# Editing a nanobody against a bacterial STAS domain-containing protein

The target was a bacterial STAS domain-containing protein: MTLKIEKVSDGRKTVVRLSGRLRSEHLDELKTQIDGDQSRIALDLDGVTLVDVEVIRFLNACEESGVDLLNCWPYIREWMLREQH

The starting nanobody, numbered sequentially along its chain, was: EVQLVESGGGLVQPGGSLRLSCAASGRTLSDFSNAWYRQAPGKGRELVAGIARDGLTYYADSVKGRFTISRDNAKNTLYLQMNSLRPEDTAVYYCAAADEDILVLAESESDVFDYWGQGTLVTVSS

Folding the sequences together gives this model.
């Protein structure tokens, strides 16, 4: 249950910073934070310490919708690729 | 419930190799995310390597390129092949399993693993 969500906006782009364990139970809350124009939203994953497979699928969907993924660890990227299609 | 039993530890010279085994009983290892952790004297447990349910493998930076995690589903056994061993690899090595399909990026997240073996000692010394 240890996830911190911080939202920072400069009026053009909103960065949602995630720290801690990012698990499927957090996805409903996270979706409310990225409501709106997906091309103006970024998720910053630098502080993420754990992901589950449902989060990996969610990240793929976000990227397809135009959300930028910042500081995405190489192993997360590898798992995202394996979960496509 | 799954039970995990490690074996293969021992004394080895620097530069040597060992293969650790973790035999599982009760349930199939491929239903879990699996990992190897190690604990050196006077230190906390640290992640060595993990394998997700679909076979994705990942490694701590300190062992990357030297250690290989693998899983043999027919034998219900998790392996850790350790090559180019160094004195700083000396530790008790633990096999771990989690019901959730997870990727662990920080060693502090060891409490997500519900099942642990008793450990096997690896000593790297001249």
């Amino acid at each position: 249950m240890t996830l911190k969500i911080e939202k920072v906006s400069d009026g053009r782009k909103t960065v949602v910073r995630l720290s801690g364990r990012l698990r499927s139970e957090h996805l409903d809350e996270l979706k409310t934070q990225i409501d709106g124009d997906q091309s103006r939203i970024a998720l910053d994953l630098d502080g993420v310490t754990l992901v589950d497979v449902e989060v990996i699928r969610f990240l793929n969907a976000c990227e397809e919708s135009g959300v930028d993924l910042l500081n995405c660890w190489p192993y997360i990227r590898e798992w995202m690729l394996r979960e496509q299609h | 419930e799954v039970q995990l039993v490690e074996s293969g530890g021992g004394l080895v010279q620097p530069g040597g190799s060992l293969r650790l085994s973790c035999a599982a009983s009760g349930r199939t290892l491929s239903d879990f995310s699996n990992a190897w952790y190690r604990q050196a004297p006077g230190k906390g447990r640290e992640l060595v390597a993990g394998i997700a349910r679909d076979g994705l493998t990942y490694y701590a930076d300190s062992v990357k390129g030297r250690f290989t995690i693998s899983r043999d589903n027919a034998k219900n056994t998790l392996y850790l092949q350790m090559n180019s061993l160094r004195p700083e690899d000396t530790a008790v090595y633990y096999c771990a399993a989690a019901d959730e399909d997870i990727l662990v990026l920080a060693e502090s997240e060891s409490d997500v693993f519900d099942y642990w073996g008793q450990g096997t000692l690896v000593t790297v010394s001249s």

Nothing here was measured; every structure and every effect on binding is a prediction.

## CDR1 and the hydrophobic surface

The first candidate carried S33A in CDR1, and with that edit in the sequence, predicted affinity was lower. Neither serine nor alanine made a lasting contact with the target. Binder V104 newly met target L50, but the contacts did not explain the loss, and the starting design remained the current lead.

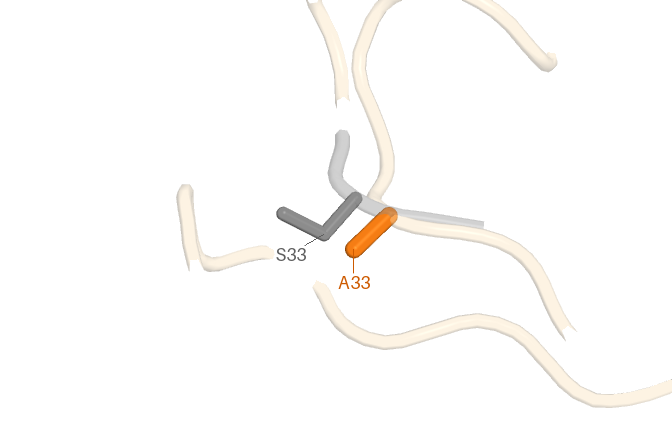
S33A is shown with the old side chain gray and the new one orange; target residues, blue in close-ups, are too distant to be drawn here. Each close-up shows one of several predicted models, with close polar atoms joined by dashes; the text goes by what most predictions agree on, which may be fewer bonds.

The L105W candidate, edited in CDR3, showed poorer predicted binding and was dropped. Leucine lay against target V48, T49, W73 and I76, with a main-chain hydrogen bond to T49. Tryptophan kept all of this, reached target L50 and V51, and bonded to the V48 backbone, while binder V104 picked up target L50. However, the neighbouring binder residue A106 lost its main-chain bond to target T49, suggesting that the bulky ring disturbed the backbone pairing.

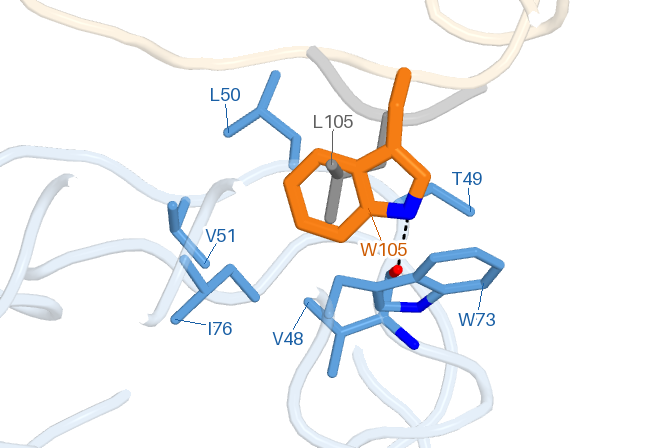
L105W is shown among target V48, T49, L50, V51, W73 and I76.

When Y58F was introduced in CDR2, the modelled complex was weaker, so tyrosine stayed. Either ring rested on target Y75, but binder L103 lost touch with target V51 and I76, and binder L105 with target V48. Removing the hydroxyl may have shifted how CDR3 sat, although it had shown no hydrogen bond to the target.

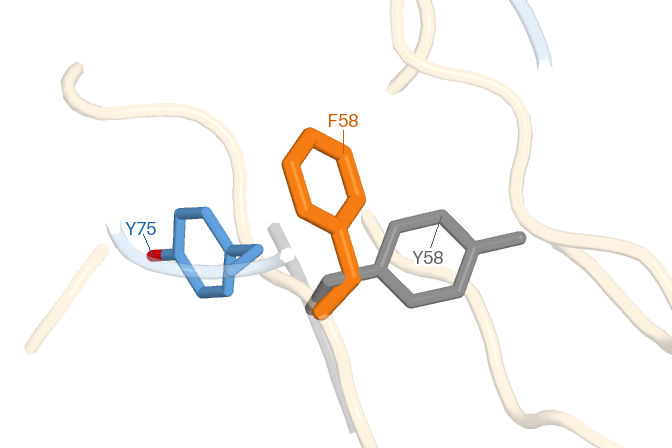
Y58F is shown beside target Y75.

Introduced into CDR3, D101V severely impaired predicted binding and was discarded. Aspartate had paired its backbone with target V53 and leaned against V53 and W79. With valine, the binder could not be placed reliably. A branched side chain might disfavour the loop shape needed for that pairing, but there were no trustworthy new contacts to check.

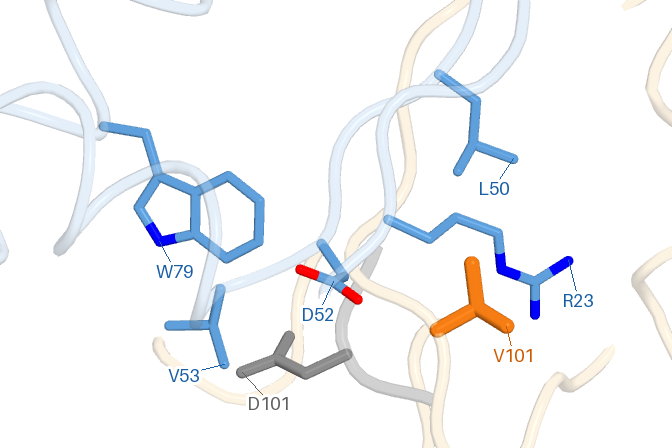
D101V is laid onto the earlier design's pose, with target R23, L50, D52, V53 and W79.

## Around the target's arginines and W79

Candidate E109W behaved as a compromised binder in the prediction, leaving the current lead in place. This CDR3 glutamate had lain across target R21, T49 and L50, forming a salt bridge to R21 and a hydrogen bond to T49. Tryptophan only grazed R21, so the ring probably fitted the site poorly. Elsewhere, binder E107 took up a salt bridge with target R21 and binder V104 met target L50, while binder L103 lost target I76.

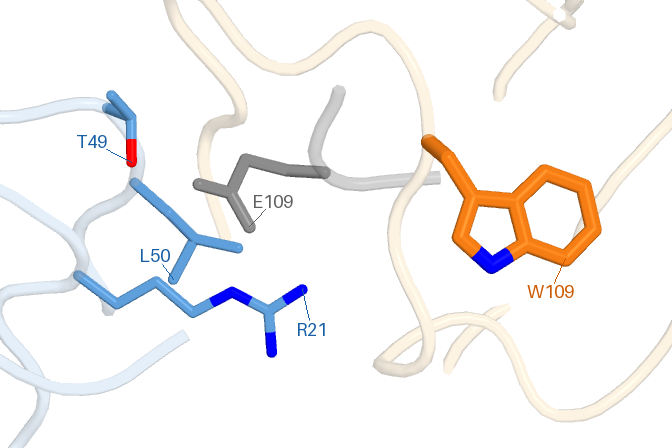
E109W is shown with target R21, T49 and L50.

Once D54Q was in CDR2, computed affinity was lower, and aspartate was retained. Glutamine preserved a backbone-mediated hydrogen bond to target R82. Being neutral, it gave up the salt bridge to that arginine, but also removed a negative charge from beside target E83. With these changes pulling in opposite directions, the contacts alone did not account for the decline.

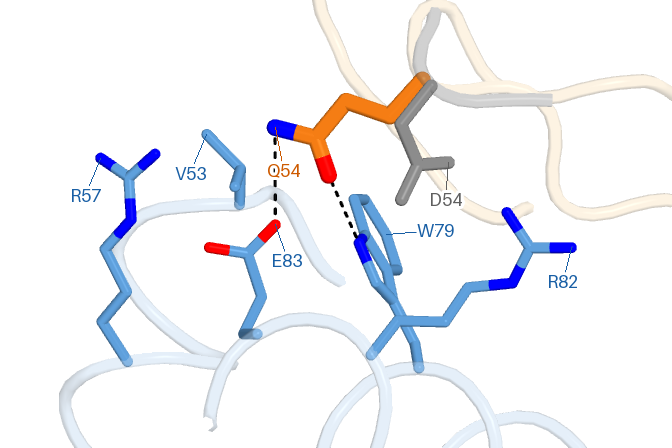
D54Q is shown with target V53, R57, W79, R82 and E83.

The A52P candidate, also edited in CDR2, showed better predicted binding and became the current lead. Alanine had scarcely reached target W79, whereas proline sat against it. Proline rings pair well with aromatic faces and also restrict the backbone, and either property could have helped. The gain came even though binder L103 lost contact with target V51 and I76.

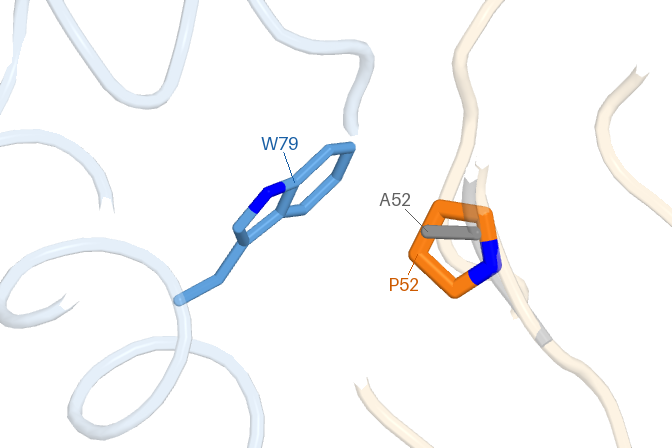
A52P is shown beside target W79.

When E100R was added in CDR3, the modelled complex was far weaker, and the edit was rejected. Glutamate had formed a salt bridge with target R23. Arginine found a hydrogen bond to target S24 and salt bridges to target E25 and D52, but it put a positive charge next to R23. The new partners apparently could not make up for turning that attraction into repulsion.

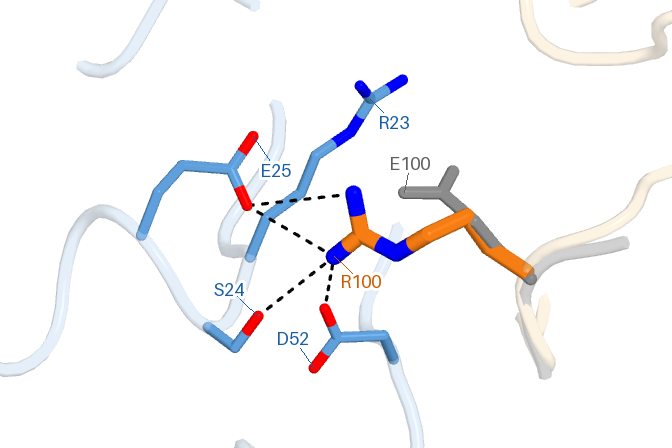
E100R is shown with target R23, S24, E25 and D52.

Introduced alongside A52P, the CDR2 edit L56F improved predicted binding and was carried forward. Leucine had covered E78, W79 and R82 on the target's helix, and phenylalanine extended that coverage to Y75. Binder L103 also regained target V51 and I76. The broader ring plausibly suited this aromatic stretch of helix, at least in this version of the binder.

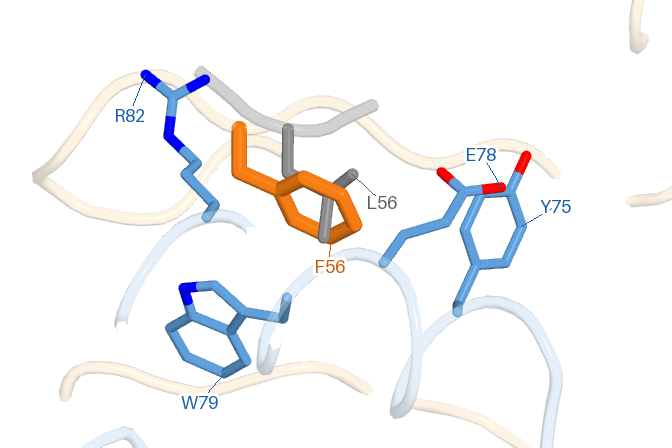
L56F is shown against target Y75, E78, W79 and R82.

Candidate E109I behaved as an improved binder in the prediction, so the current lead now held A52P, L56F and E109I. In the preceding lead, this CDR3 glutamate touched target R21 and T49 but no longer L50. Isoleucine gave up the salt bridge to R21 and the hydrogen bond to T49, yet nestled against both residues and L50 as well. Binder V112 lost a contact with target R21. Taken with the tryptophan result, this suggested that a well-fitting nonpolar side chain mattered more here than charge or sheer bulk.

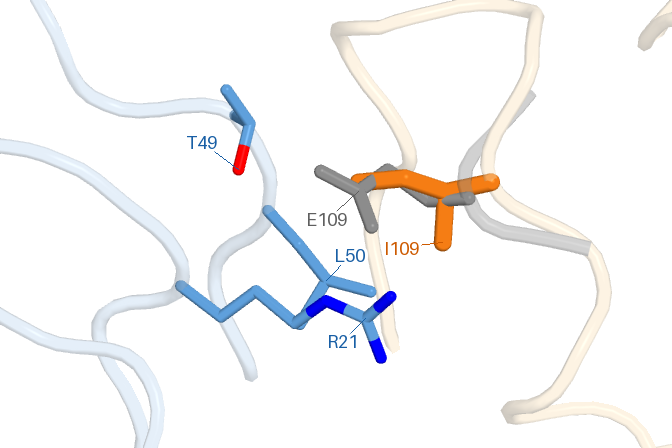
E109I is shown with target R21, T49 and L50.

## CDR2 along the target helix

With D54S in the sequence, expected affinity was essentially unchanged, and the current lead stood. By now the aspartate also hydrogen-bonded to target W79, while still pairing with R82 and lying near E83. Serine retained only the backbone-mediated bond to R82. Relief from the like charge of E83 may have offset the lost attractions.

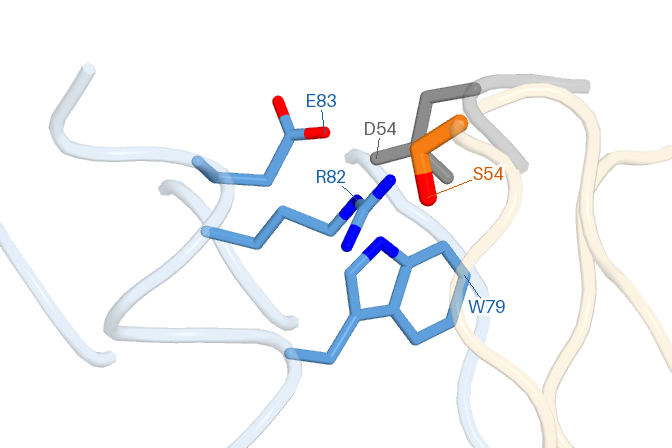
D54S is shown with target W79, R82 and E83.

The D54G candidate showed about the same predicted binding and was not adopted. Glycine held no persistent contact with the target, losing even the backbone-mediated bond to R82. For all its polar interactions, the aspartate seemed to contribute little on balance.

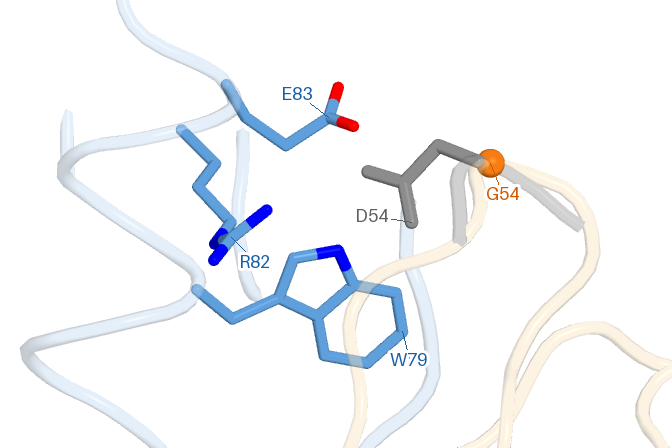
D54G is shown near target W79, R82 and E83.

When F56L restored the original leucine, the modelled complex was about as tight as before, and phenylalanine stayed. Leucine still met target E78, W79 and R82 but not Y75, and binder D54 lost its hydrogen bond to target W79. The earlier advantage of phenylalanine thus did not reappear with E109I present, for reasons the contacts left unclear.

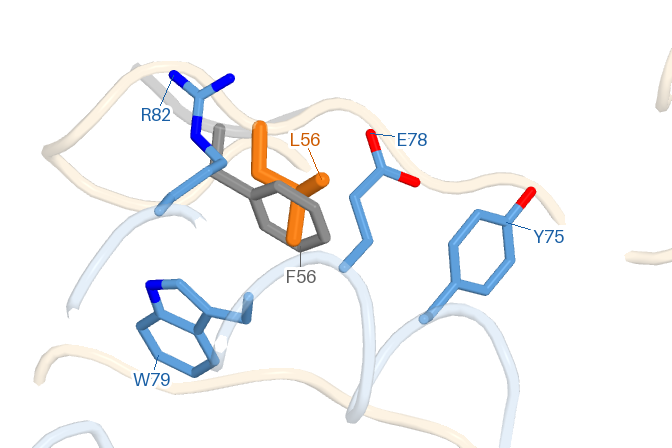
F56L is shown against target Y75, E78, W79 and R82.

Candidate D54T was predicted to be roughly equivalent to the current lead and did not replace it. Like serine, threonine kept just the backbone-mediated bond to target R82. Since small neutral residues were tolerated, loss of charge was an unlikely sole explanation for the earlier glutamine result. Its greater length, or its being tried in the starting design, may have mattered.

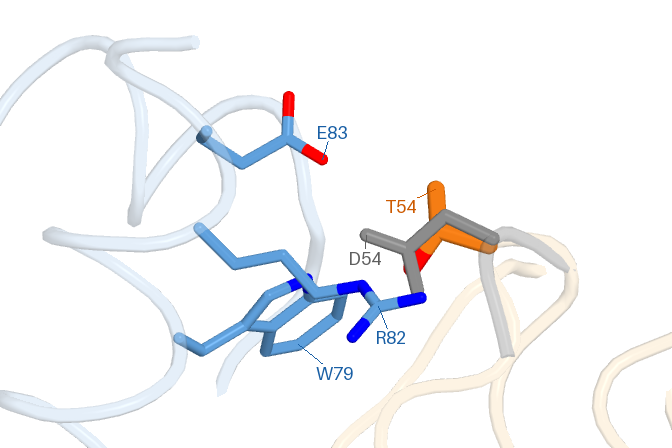
D54T is shown with target W79, R82 and E83.

## The acidic residues of CDR3

Once E100W was in the sequence, predicted affinity was far lower, and the candidate was set aside. Tryptophan could not reproduce the glutamate's salt bridge to target R23, and no dependable arrangement of the complex emerged. Both replacements tried here removed the negative charge, which pointed to that pairing as important.

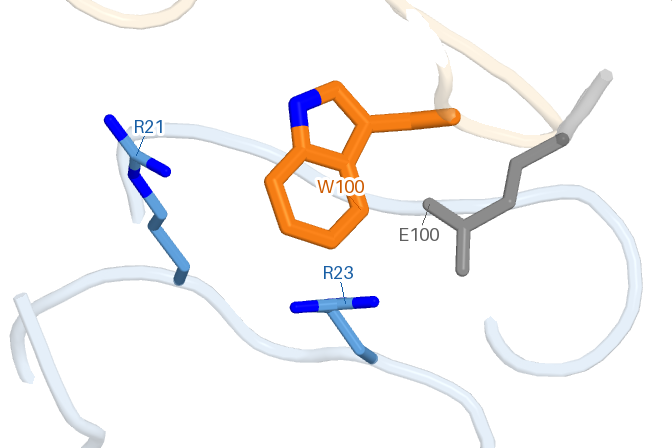
E100W is shown with target R21 and R23.

The D101G candidate showed much poorer predicted binding and was dropped too. In the current lead, aspartate touched target V53 and shared a main-chain hydrogen bond with it; with glycine, the binding mode became uncertain. Glycine and valine can both make backbone bonds, so that bond alone explained neither result. The aspartate side chain perhaps helped to hold the loop in shape.

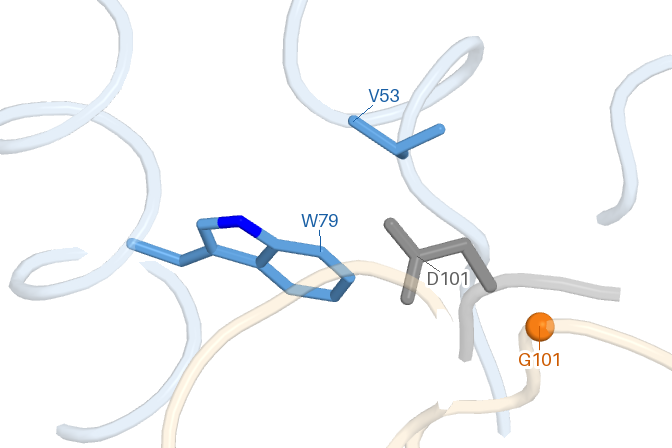
D101G is shown with target V53 and W79.

When D111W was introduced, the complex was predicted to be far weaker, and the current lead was kept. Aspartate had formed a salt bridge with target R21, whereas the tryptophan candidate could not be positioned with any certainty. With isoleucine at binder position 109, the edit removed the arginine's remaining acidic partner, although the ring's bulk could also have been responsible.

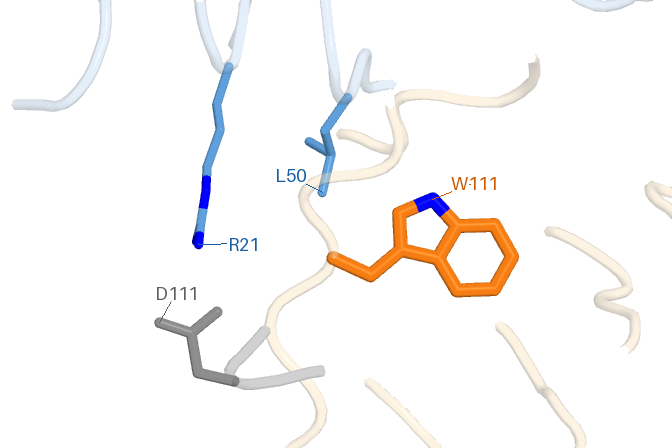
D111W is laid onto the earlier design's pose, with target R21 and L50.

## The interface as a whole

The best design combined A52P, L56F and E109I. It was predicted to bind far better than the starting nanobody, and its interface was modelled with confidence.

Its sequence was: EVQLVESGGGLVQPGGSLRLSCAASGRTLSDFSNAWYRQAPGKGRELVAGIPRDGFTYYADSVKGRFTISRDNAKNTLYLQMNSLRPEDTAVYYCAAADEDILVLAESISDVFDYWGQGTLVTVSS

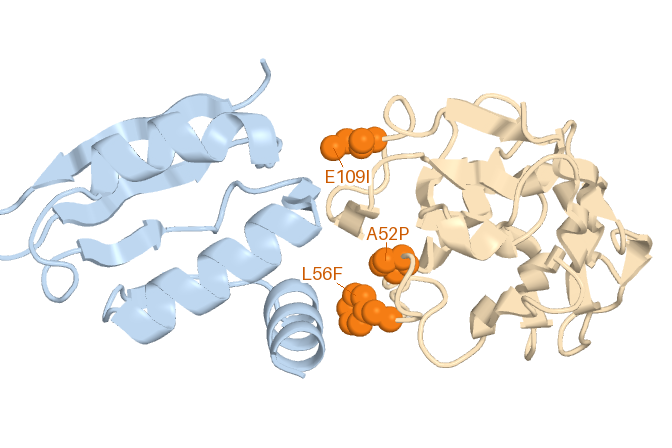
The whole final complex is shown with the target pale blue, the binder pale orange and the side chains that differ from the start as orange spheres.

The predictions favored a CDR3 that paired its backbone with the target's strand and flanking residues: binder D101 with target V53, L103 with V51, and L105 and A106 with T49. Aliphatic side chains surrounded this pairing, with binder I102 and V112 on target L50 and binder L103 reaching target Y75, I76 and W79, though none of these was edited. Moderate size was preferred where it was tested, with leucine at binder position 105 and isoleucine at 109.

In CDR2, the predictions favored rings against the target helix: proline at 52 facing target W79, and tyrosine rather than phenylalanine at 58 facing target Y75. Binder position 56 ultimately accepted either phenylalanine or leucine, and position 54 accepted aspartate or a small neutral residue. Serine was preferred to alanine at binder position 33, despite having no lasting target contact.

Above all, the predictions favored keeping the binder's E100 opposite target R23, D111 opposite target R21, and D101 beside target V53. They argued against a positive charge near target R23, glutamine at binder position 54, and tryptophan at every CDR3 position where it was tried, even where it touched more of the target.